User: What chemical problem does a binder face on this HutD family protein from Allobranchiibius?

Reply: The site combines aromatic and aliphatic side chains on strands with charged residues and loops rich in glycine or proline. A binder has to cover the greasy surface while accommodating the polar groups around it. Every statement about binding here rests on computed structures, and nothing is measured.

User: The target sequence is: MTAAEGGAARILRFEDLQVSPWANGLGETRELAAYRTTDGALVWRLSIATIAAASDFSALSGVDRRLMNLGDGPLSLVVGDDPVTVPRHEVVSFRGEDAVRALHANGYDLNVMTGRGRATSSLGTVRIQGSAVLAGTAPALLAVVALDGSPVVTVGDGVAALLPLDCLLATPGRDIAVDGDSTVAVVRIAPT

The starting design, a 64-residue minibinder, is: MSRREMVERIRELLREADELAGDDPERRRKVEDFRRKFARPDPDLGQIIINLAWLVAQLELQQR

The two are predicted to dock like this:
């Protein structure tokens, strides 16, 4: 609820995200949040995508990518010339210039893109037993995406329950408290 | 946070960003771009807060 949302965080609900089909028709993307320069260059982007069939990823010059597999089984990719298997909730990192092919349809994947020289990121999975505080350290922005369980997240006075694939995005320097047995994706994005 | 409170937060962030930008034309253009976004009909206040706070953090880092 926006009334409980402080100026320190934004709740992004998966069911409310706009769906953007890929140009090739072989997938779709839901953008959680993004920041671009005035002339349109990417600074960072957080999104959830689906792969509807074996397909090539679009090349994105000047971008670094991290992809977490959210599907039920392993995701098979070819990155450059290298076959890569990405187990559920694990991450592969590659450059936007790399030739990347998905070898089969997959469920969701979580994507963090940063403009090279403008921002860097980390992406990983944290298993929460009971509760935890994910420390915010300026200048990095911190985000949490619910994967398994029903975590309750707190930033300042704002409290929200996250359904699967909902995201809490905190402004730089803010801690996120996570309550409830769960697995979450943790994203940090820092300026360079 | 109410809409009024979000508006006040954006104004605070814009003030901070202006101070940090100083006379640098590129930094000032970035702040002005957020002013234009904020002035649109029905602006996305949540997105503006996040991205503007990130810009302020970047500008603070550059001053140090």
């Amino acid at each position: 609820m926006t009334a409980a949302e402080g100026g320190a965080a934004r709740i992004l609900r998966f069911e409310d995200l706009q769906v953007s089909p890929w140009a090739n028709g072989l997938g779709e993307t839901r953008e959680l949040a993004a920041y671009r320069t005035t002339d349109g260059a990417l600074v960072w982007r957080l999104s959830i995508a689906t792969i509807a069939a074996a397909s090539d990823f679009s090349a994105l010059s000047g971008v670094d990518r991290r992809l977490m597999n959210l599907g039920d089984g392993p995701l098979s990719l070819v990155v450059g010339d290298d076959p890569v298997t990405v187990p559920r909730h694990e991450v592969v990192s590659f450059r936007g210039e790399d030739a990347v092919r998905a070898l089969h349809a997959n469920g969701y994947d979580l994507n963090v893109m940063t403009g090279r020289g403008r921002a860097t990121s980390s992406l990983g999975t944290v298993r929460i037993q009971g509760s935890a505080v994910l420390a915010g350290t300026a200048p990095a922005l911190l985000a949490v995406v619910a994967l398994d369980g029903s975590p309750v997240v707190t930033v300042g006075d704002g409290v929200a329950a996250l359904l699967p694939l909902d995201c809490l995005l905190a402004t730089p320097g803010r801690d996120i408290a996570v309550d409830g047995d769960s697995t979450v994706a943790v994203v940090r994005i820092a300026p360079t | 946070m109410s809409r009024r409170e979000m508006v006040e937060r954006i104004r605070e962030l814009l003030r901070e960003a202006d101070e940090l930008a100083g006379d640098d034309p590129e930094r000032r253009r970035k702040v002005e771009d957020f002013r234009r976004k904020f002035a649109r009909p029905d602006p996305d206040l949540g997105q503006i807060i996040i991205n503007l706070a990130w810009l302020v953090a970047q500008l603070e880092l550059q001053q140090r």

How do they meet?

Reply: Mostly through the binder's third helix. Its I50 lies against target R10, W44, L169 and T171, while its W54 spreads over target Y35, V43, W44, A119, L141, A190 and P191. Binder Q47 and N51 hydrogen-bond to the backbone of target A34, and binder D44, in a loop, forms a salt bridge with target R10. Each step edits the binder and is compared with the best design so far.

User: What does D44N+N51D do?

Reply: It makes a far poorer predicted binder, with no reliable placement on the target. Asparagine removes the charge that binder D44 offers target R10. Aspartate at 51 cannot donate a hydrogen bond to the backbone of target A34, and brings a charge beside target Y35. Either loss could matter, and the starting design stays.

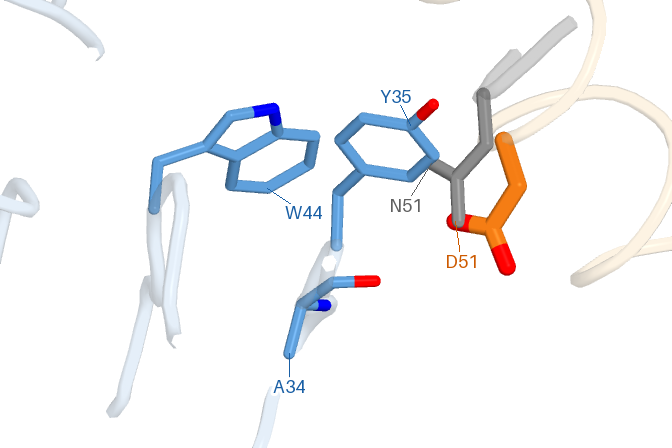
N51D is shown with target A34, Y35 and W44, with the old side chain gray, the new one orange and target residues blue. In every panel, a dashed line is a polar contact in that particular model; only those that persist from model to model count as bonds in the text.

User: And D44S+L55E?

Reply: That pair underperforms in silico. Binder L55, on the third helix, only grazes target Y35, whereas E55 rests against it and forms a hydrogen bond. Binder I50 and L61 also gain contacts, with target L141 and P139 respectively. But S44 hardly reaches target R10, and the lost salt bridge may outweigh these gains.

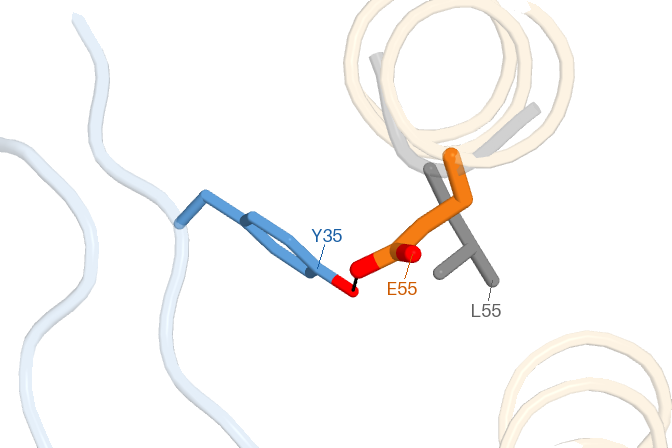
L55E is shown beside target Y35.

User: How does Q47L+I50E fare?

Reply: It is much less likely to bind, by the model, and has no dependable pose. Leucine cannot make the hydrogen bond from binder Q47 to target A34. Glutamate at 50 would put a charge against target W44 and L169, probably at a high cost in shed water, even with target R10 nearby.

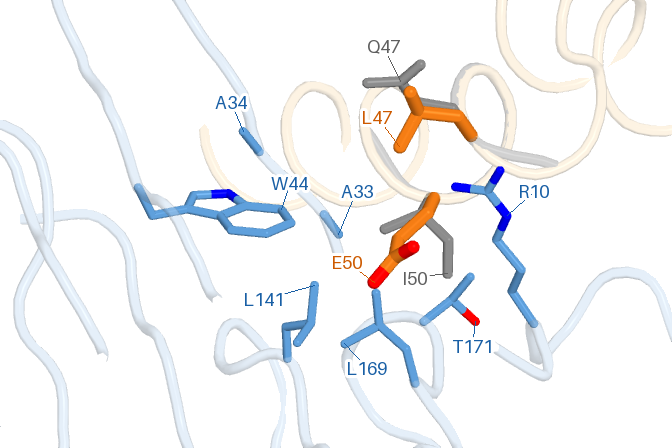
I50E and Q47L are laid onto the earlier design's pose, near target R10, A34, W44 and L169.

User: What about D44E+Q47K?

Reply: These edits are expected to hurt badly, and the binder's position becomes uncertain. Glutamate keeps the charge at 44 but lengthens its reach, which may spoil the pairing with target R10. Lysine replaces the amide bonded to target A34 and could repel that same arginine.

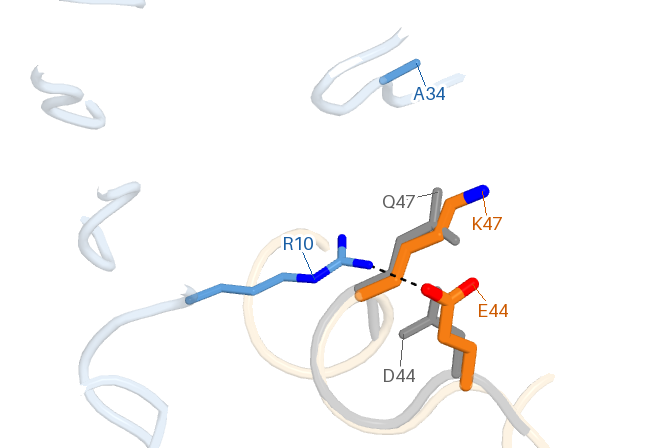
Q47K and D44E are shown with target R10 and A34.

User: What happens with R9I+A53L?

Reply: The design underperforms by a wide margin in silico. Binder R9, on the first helix, touches target G7, but isoleucine does not. L53 still meets target T171, as alanine does, yet the whole pose shifts. Binder Q47 now reaches target L32 and A33, while the salt bridge from binder D44 disappears. The bulkier leucine may be pushing the third helix aside.

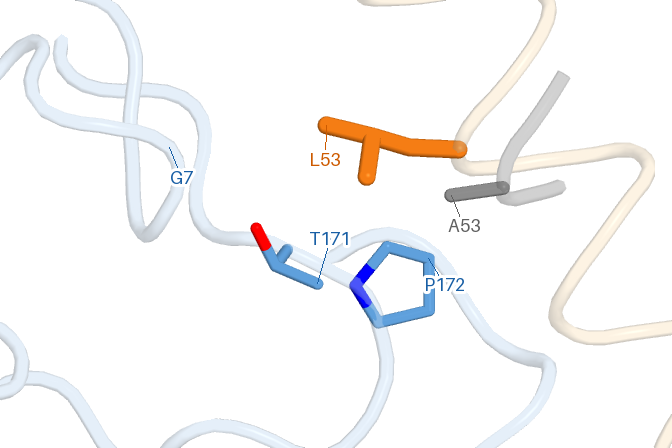
A53L is shown with target G7, T171 and P172.

User: And M1R+W54N?

Reply: This is expected to be a much weaker binder, and no trustworthy complex emerges. Binder M1 lies along target G6 and G7, with a backbone hydrogen bond to target E5 that arginine could in principle keep. The likelier culprit is at 54, where a small polar amide cannot cover the hydrophobic patch beneath tryptophan.

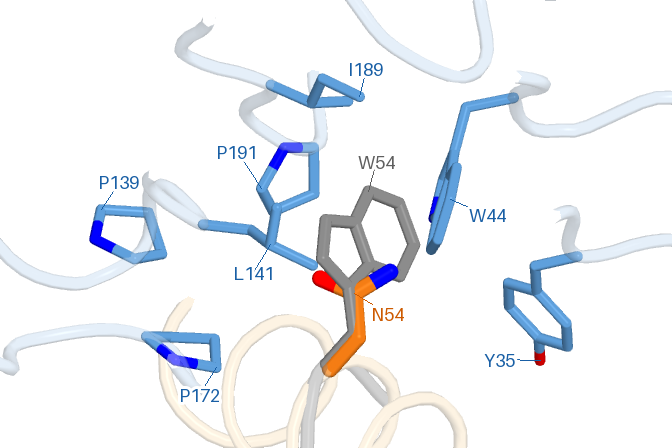
W54N is laid onto the earlier design's pose, among target Y35, W44, L141 and P191.

User: How about I49V+I50F?

Reply: It is a far poorer predicted binder, again without a settled pose. Valine shortens the binder side chain touching target G7. Phenylalanine keeps position 50 hydrophobic, but its rigid ring may not fit where isoleucine sits, between target R10, W44, L169 and T171.

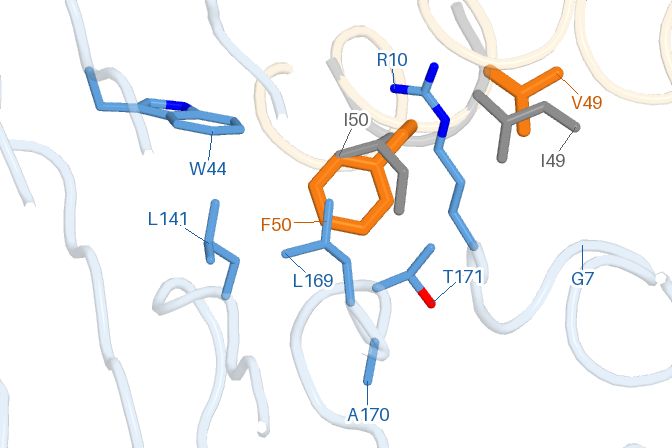
I50F and I49V are shown with target G7, R10, W44, L169 and T171.

User: What does G46E+W54F do?

Reply: It outperforms the starting design in silico and becomes the best design so far. Binder G46, on the third helix, scarcely meets target R10, whereas glutamate lies along it and forms a salt bridge. Glutamate also generally suits a helix better. F54 keeps most of tryptophan's contacts, giving up target A119 and adding I189, so the smaller ring still covers the patch. The credit cannot be divided between the two edits.

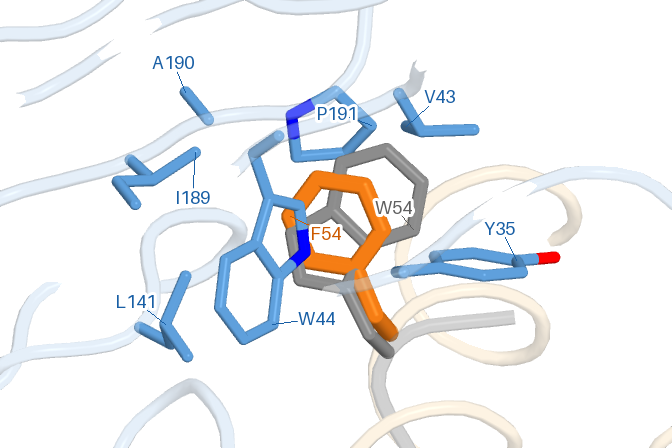
W54F is shown among target Y35, V43, W44, L141, I189, A190 and P191.

User: From there, what about D44K+I50V?

Reply: That variant is far less likely to bind, by the model. Lysine reverses the charge at 44 and loses the salt bridge to target R10. Valine at 50 keeps target L169 but falls short of R10, W44 and T171, suggesting it is too small for the space.

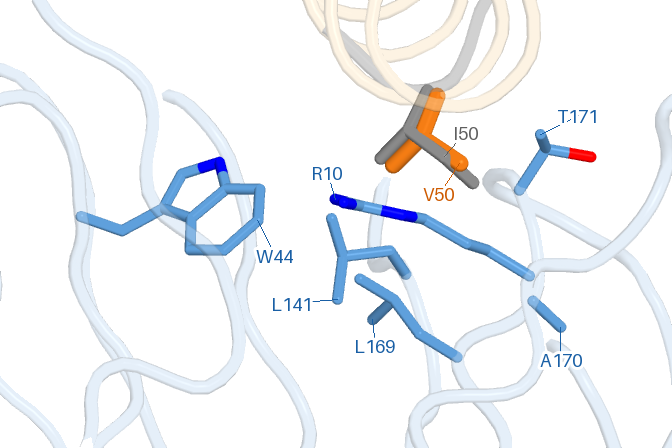
I50V is shown with target R10, W44, L169 and T171.

User: And K37M+I50M?

Reply: The pair is expected to help, and both edits join G46E+W54F in the best design so far. M50 keeps isoleucine's contacts and adds target A170, perhaps because its unbranched, flexible chain follows the surface better. On the second helix, binder K37 only brushes target R36, and methionine there makes no lasting contact. That points toward position 50, without isolating it. The gain comes even though binder D44 loses its salt bridge.

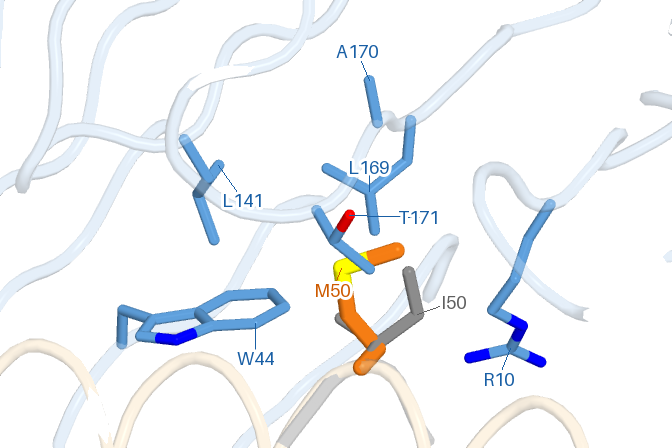
I50M is shown with target R10, W44, L169, A170 and T171.

User: What comes of D24N+E60R?

Reply: It performs about the same in silico, so neither edit is kept. Binder position 24 is in a loop and 60 is on the third helix, and neither engages the target before or after. Elsewhere, binder E46 regains a salt bridge to target R10 that is absent in the best design so far, while binder L61 leaves target T192.

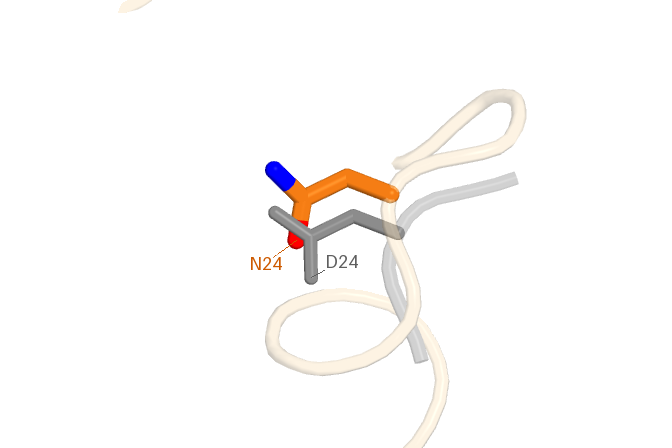
D24N is shown with no target residue close enough to draw.

User: How does Q47E+M50F compare?

Reply: It is expected to be a far weaker binder. By now binder Q47 only skims target R10 and A34, and glutamate does likewise. F50 picks up target A9 but loses W44, so the ring seems to sit away from part of the hydrophobic surface. Both variants carrying F50 fare badly, though each has another edit.

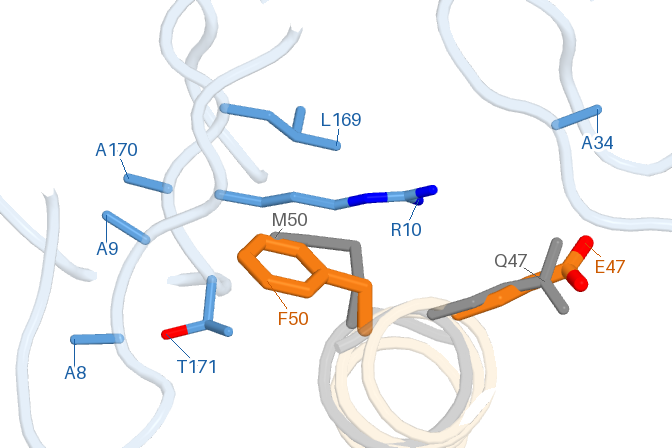
M50F and Q47E are shown with target A9, R10, A34, L169 and T171.

User: What about F34P+E60R?

Reply: The result is a much poorer predicted binder. Binder F34 leans on target Y35, which proline barely reaches, and proline may also distort the second helix. New contacts form around target T37 and T38, but binder N51 loses its hydrogen bond to target A34, M50 leaves target R10, and M1 leaves target G7. Since R60 touches nothing and is tolerated alongside D24N, F34P is the probable cause.

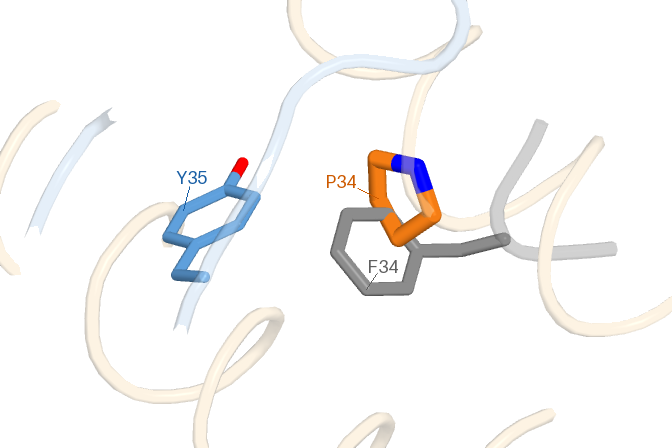
F34P is shown beside target Y35.

User: And I49L+A53L?

Reply: This pair is expected to hurt considerably. L49 loses isoleucine's contact with target G7. L53 extends beyond target T171 to P172, which binder A57 no longer touches. Binder F54 gains target A119 and Q58 bonds to the backbone of target R118, to no net benefit. With both A53L variants doing poorly, crowding at 53 is a plausible explanation.

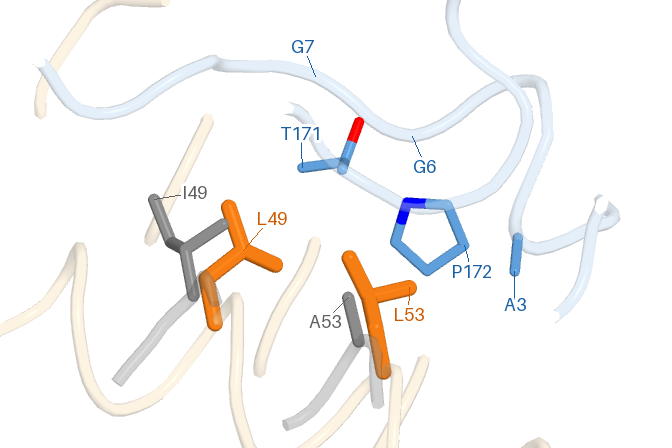
A53L and I49L are shown with target G7, T171 and P172.

User: What does D33R+E46R do?

Reply: It underperforms heavily in silico. Binder D33, on the second helix, hydrogen-bonds to target T38. Arginine still touches that residue but bonds to the backbone of target R36 instead. R46 stays against target R10, now pairing like charges. Repulsion is a reasonable inference, although the altered hydrogen bond could contribute.

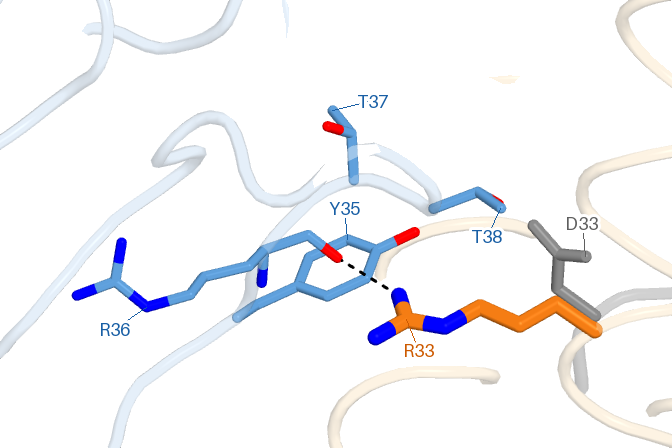
D33R is shown with target Y35, R36, T37 and T38.

User: How about D44E+E46Y?

Reply: By the model, it is much less likely to bind. Neither acid at binder position 44 holds a steady contact in this design. Y46 keeps target R10 and adds A3, so the contacts alone do not explain the drop. Losing the negative charge beside the arginine may.

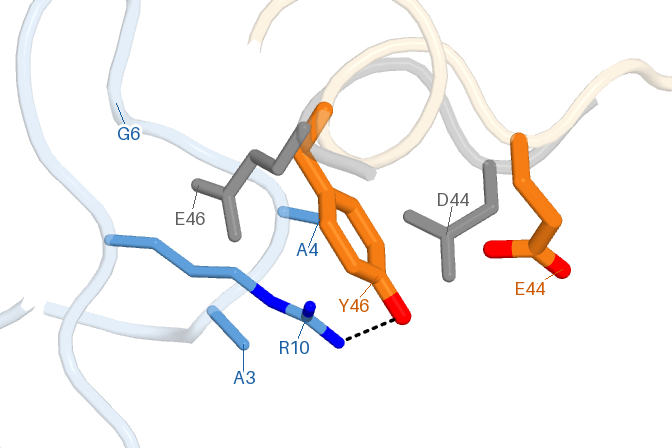
E46Y and D44E are shown with target A3, A4, G6 and R10.

User: And E5Q+E46Y?

Reply: It too is a far poorer predicted binder. Binder position 5, on the first helix, stays clear of the target either way. Y46 meets target T2 and R10, while binder M50 loses its contact with R10. E46Y now does badly with two different partner edits, neither touching the target, which suggests that tyrosine is a poor substitute for the acid.

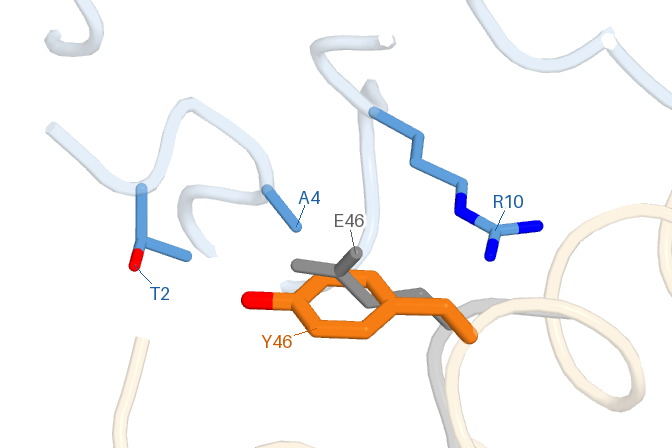
E46Y is shown with target T2, A4 and R10.

User: Which design comes out best overall?

Reply: The one carrying K37M+G46E+I50M+W54F. It far outperforms the starting design in silico, and its interface is predicted with confidence.

Its sequence is: MSRREMVERIRELLREADELAGDDPERRRKVEDFRRMFARPDPDLEQIIMNLAFLVAQLELQQR

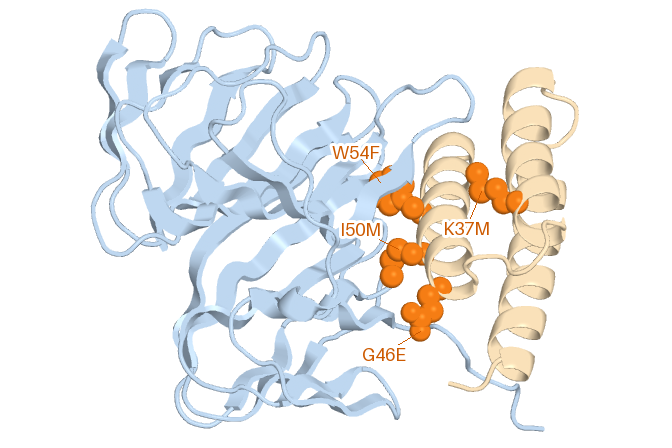
The final complex is shown with the target pale blue, the binder pale orange and the side chains that differ from the start as orange spheres.

User: So what does this target want from a binder?

Reply: The predictions favor a helix with well-fitted hydrophobic side chains at binder positions 50 and 54. Methionine suits 50, against target R10, W44 and L169 through T171. An aromatic ring, phenylalanine in the best design, suits 54, over target Y35, V43, W44, L141 and I189 through P191.

Around that core, they favor glutamate at 46 beside target R10, although the final model shows contact without a salt bridge. They also favor keeping binder N51 for the backbone of target A34, F34 against target Y35, D33 at target T38, I49 by target G7, and a small alanine at 53 facing target T171.

The changes to avoid, by these predictions, are glutamate, valine or phenylalanine at 50, a small polar residue at 54, leucine at 53, proline at 34, and tyrosine or positive charge next to target R10. Because every step pairs two edits, each of these preferences remains an inference.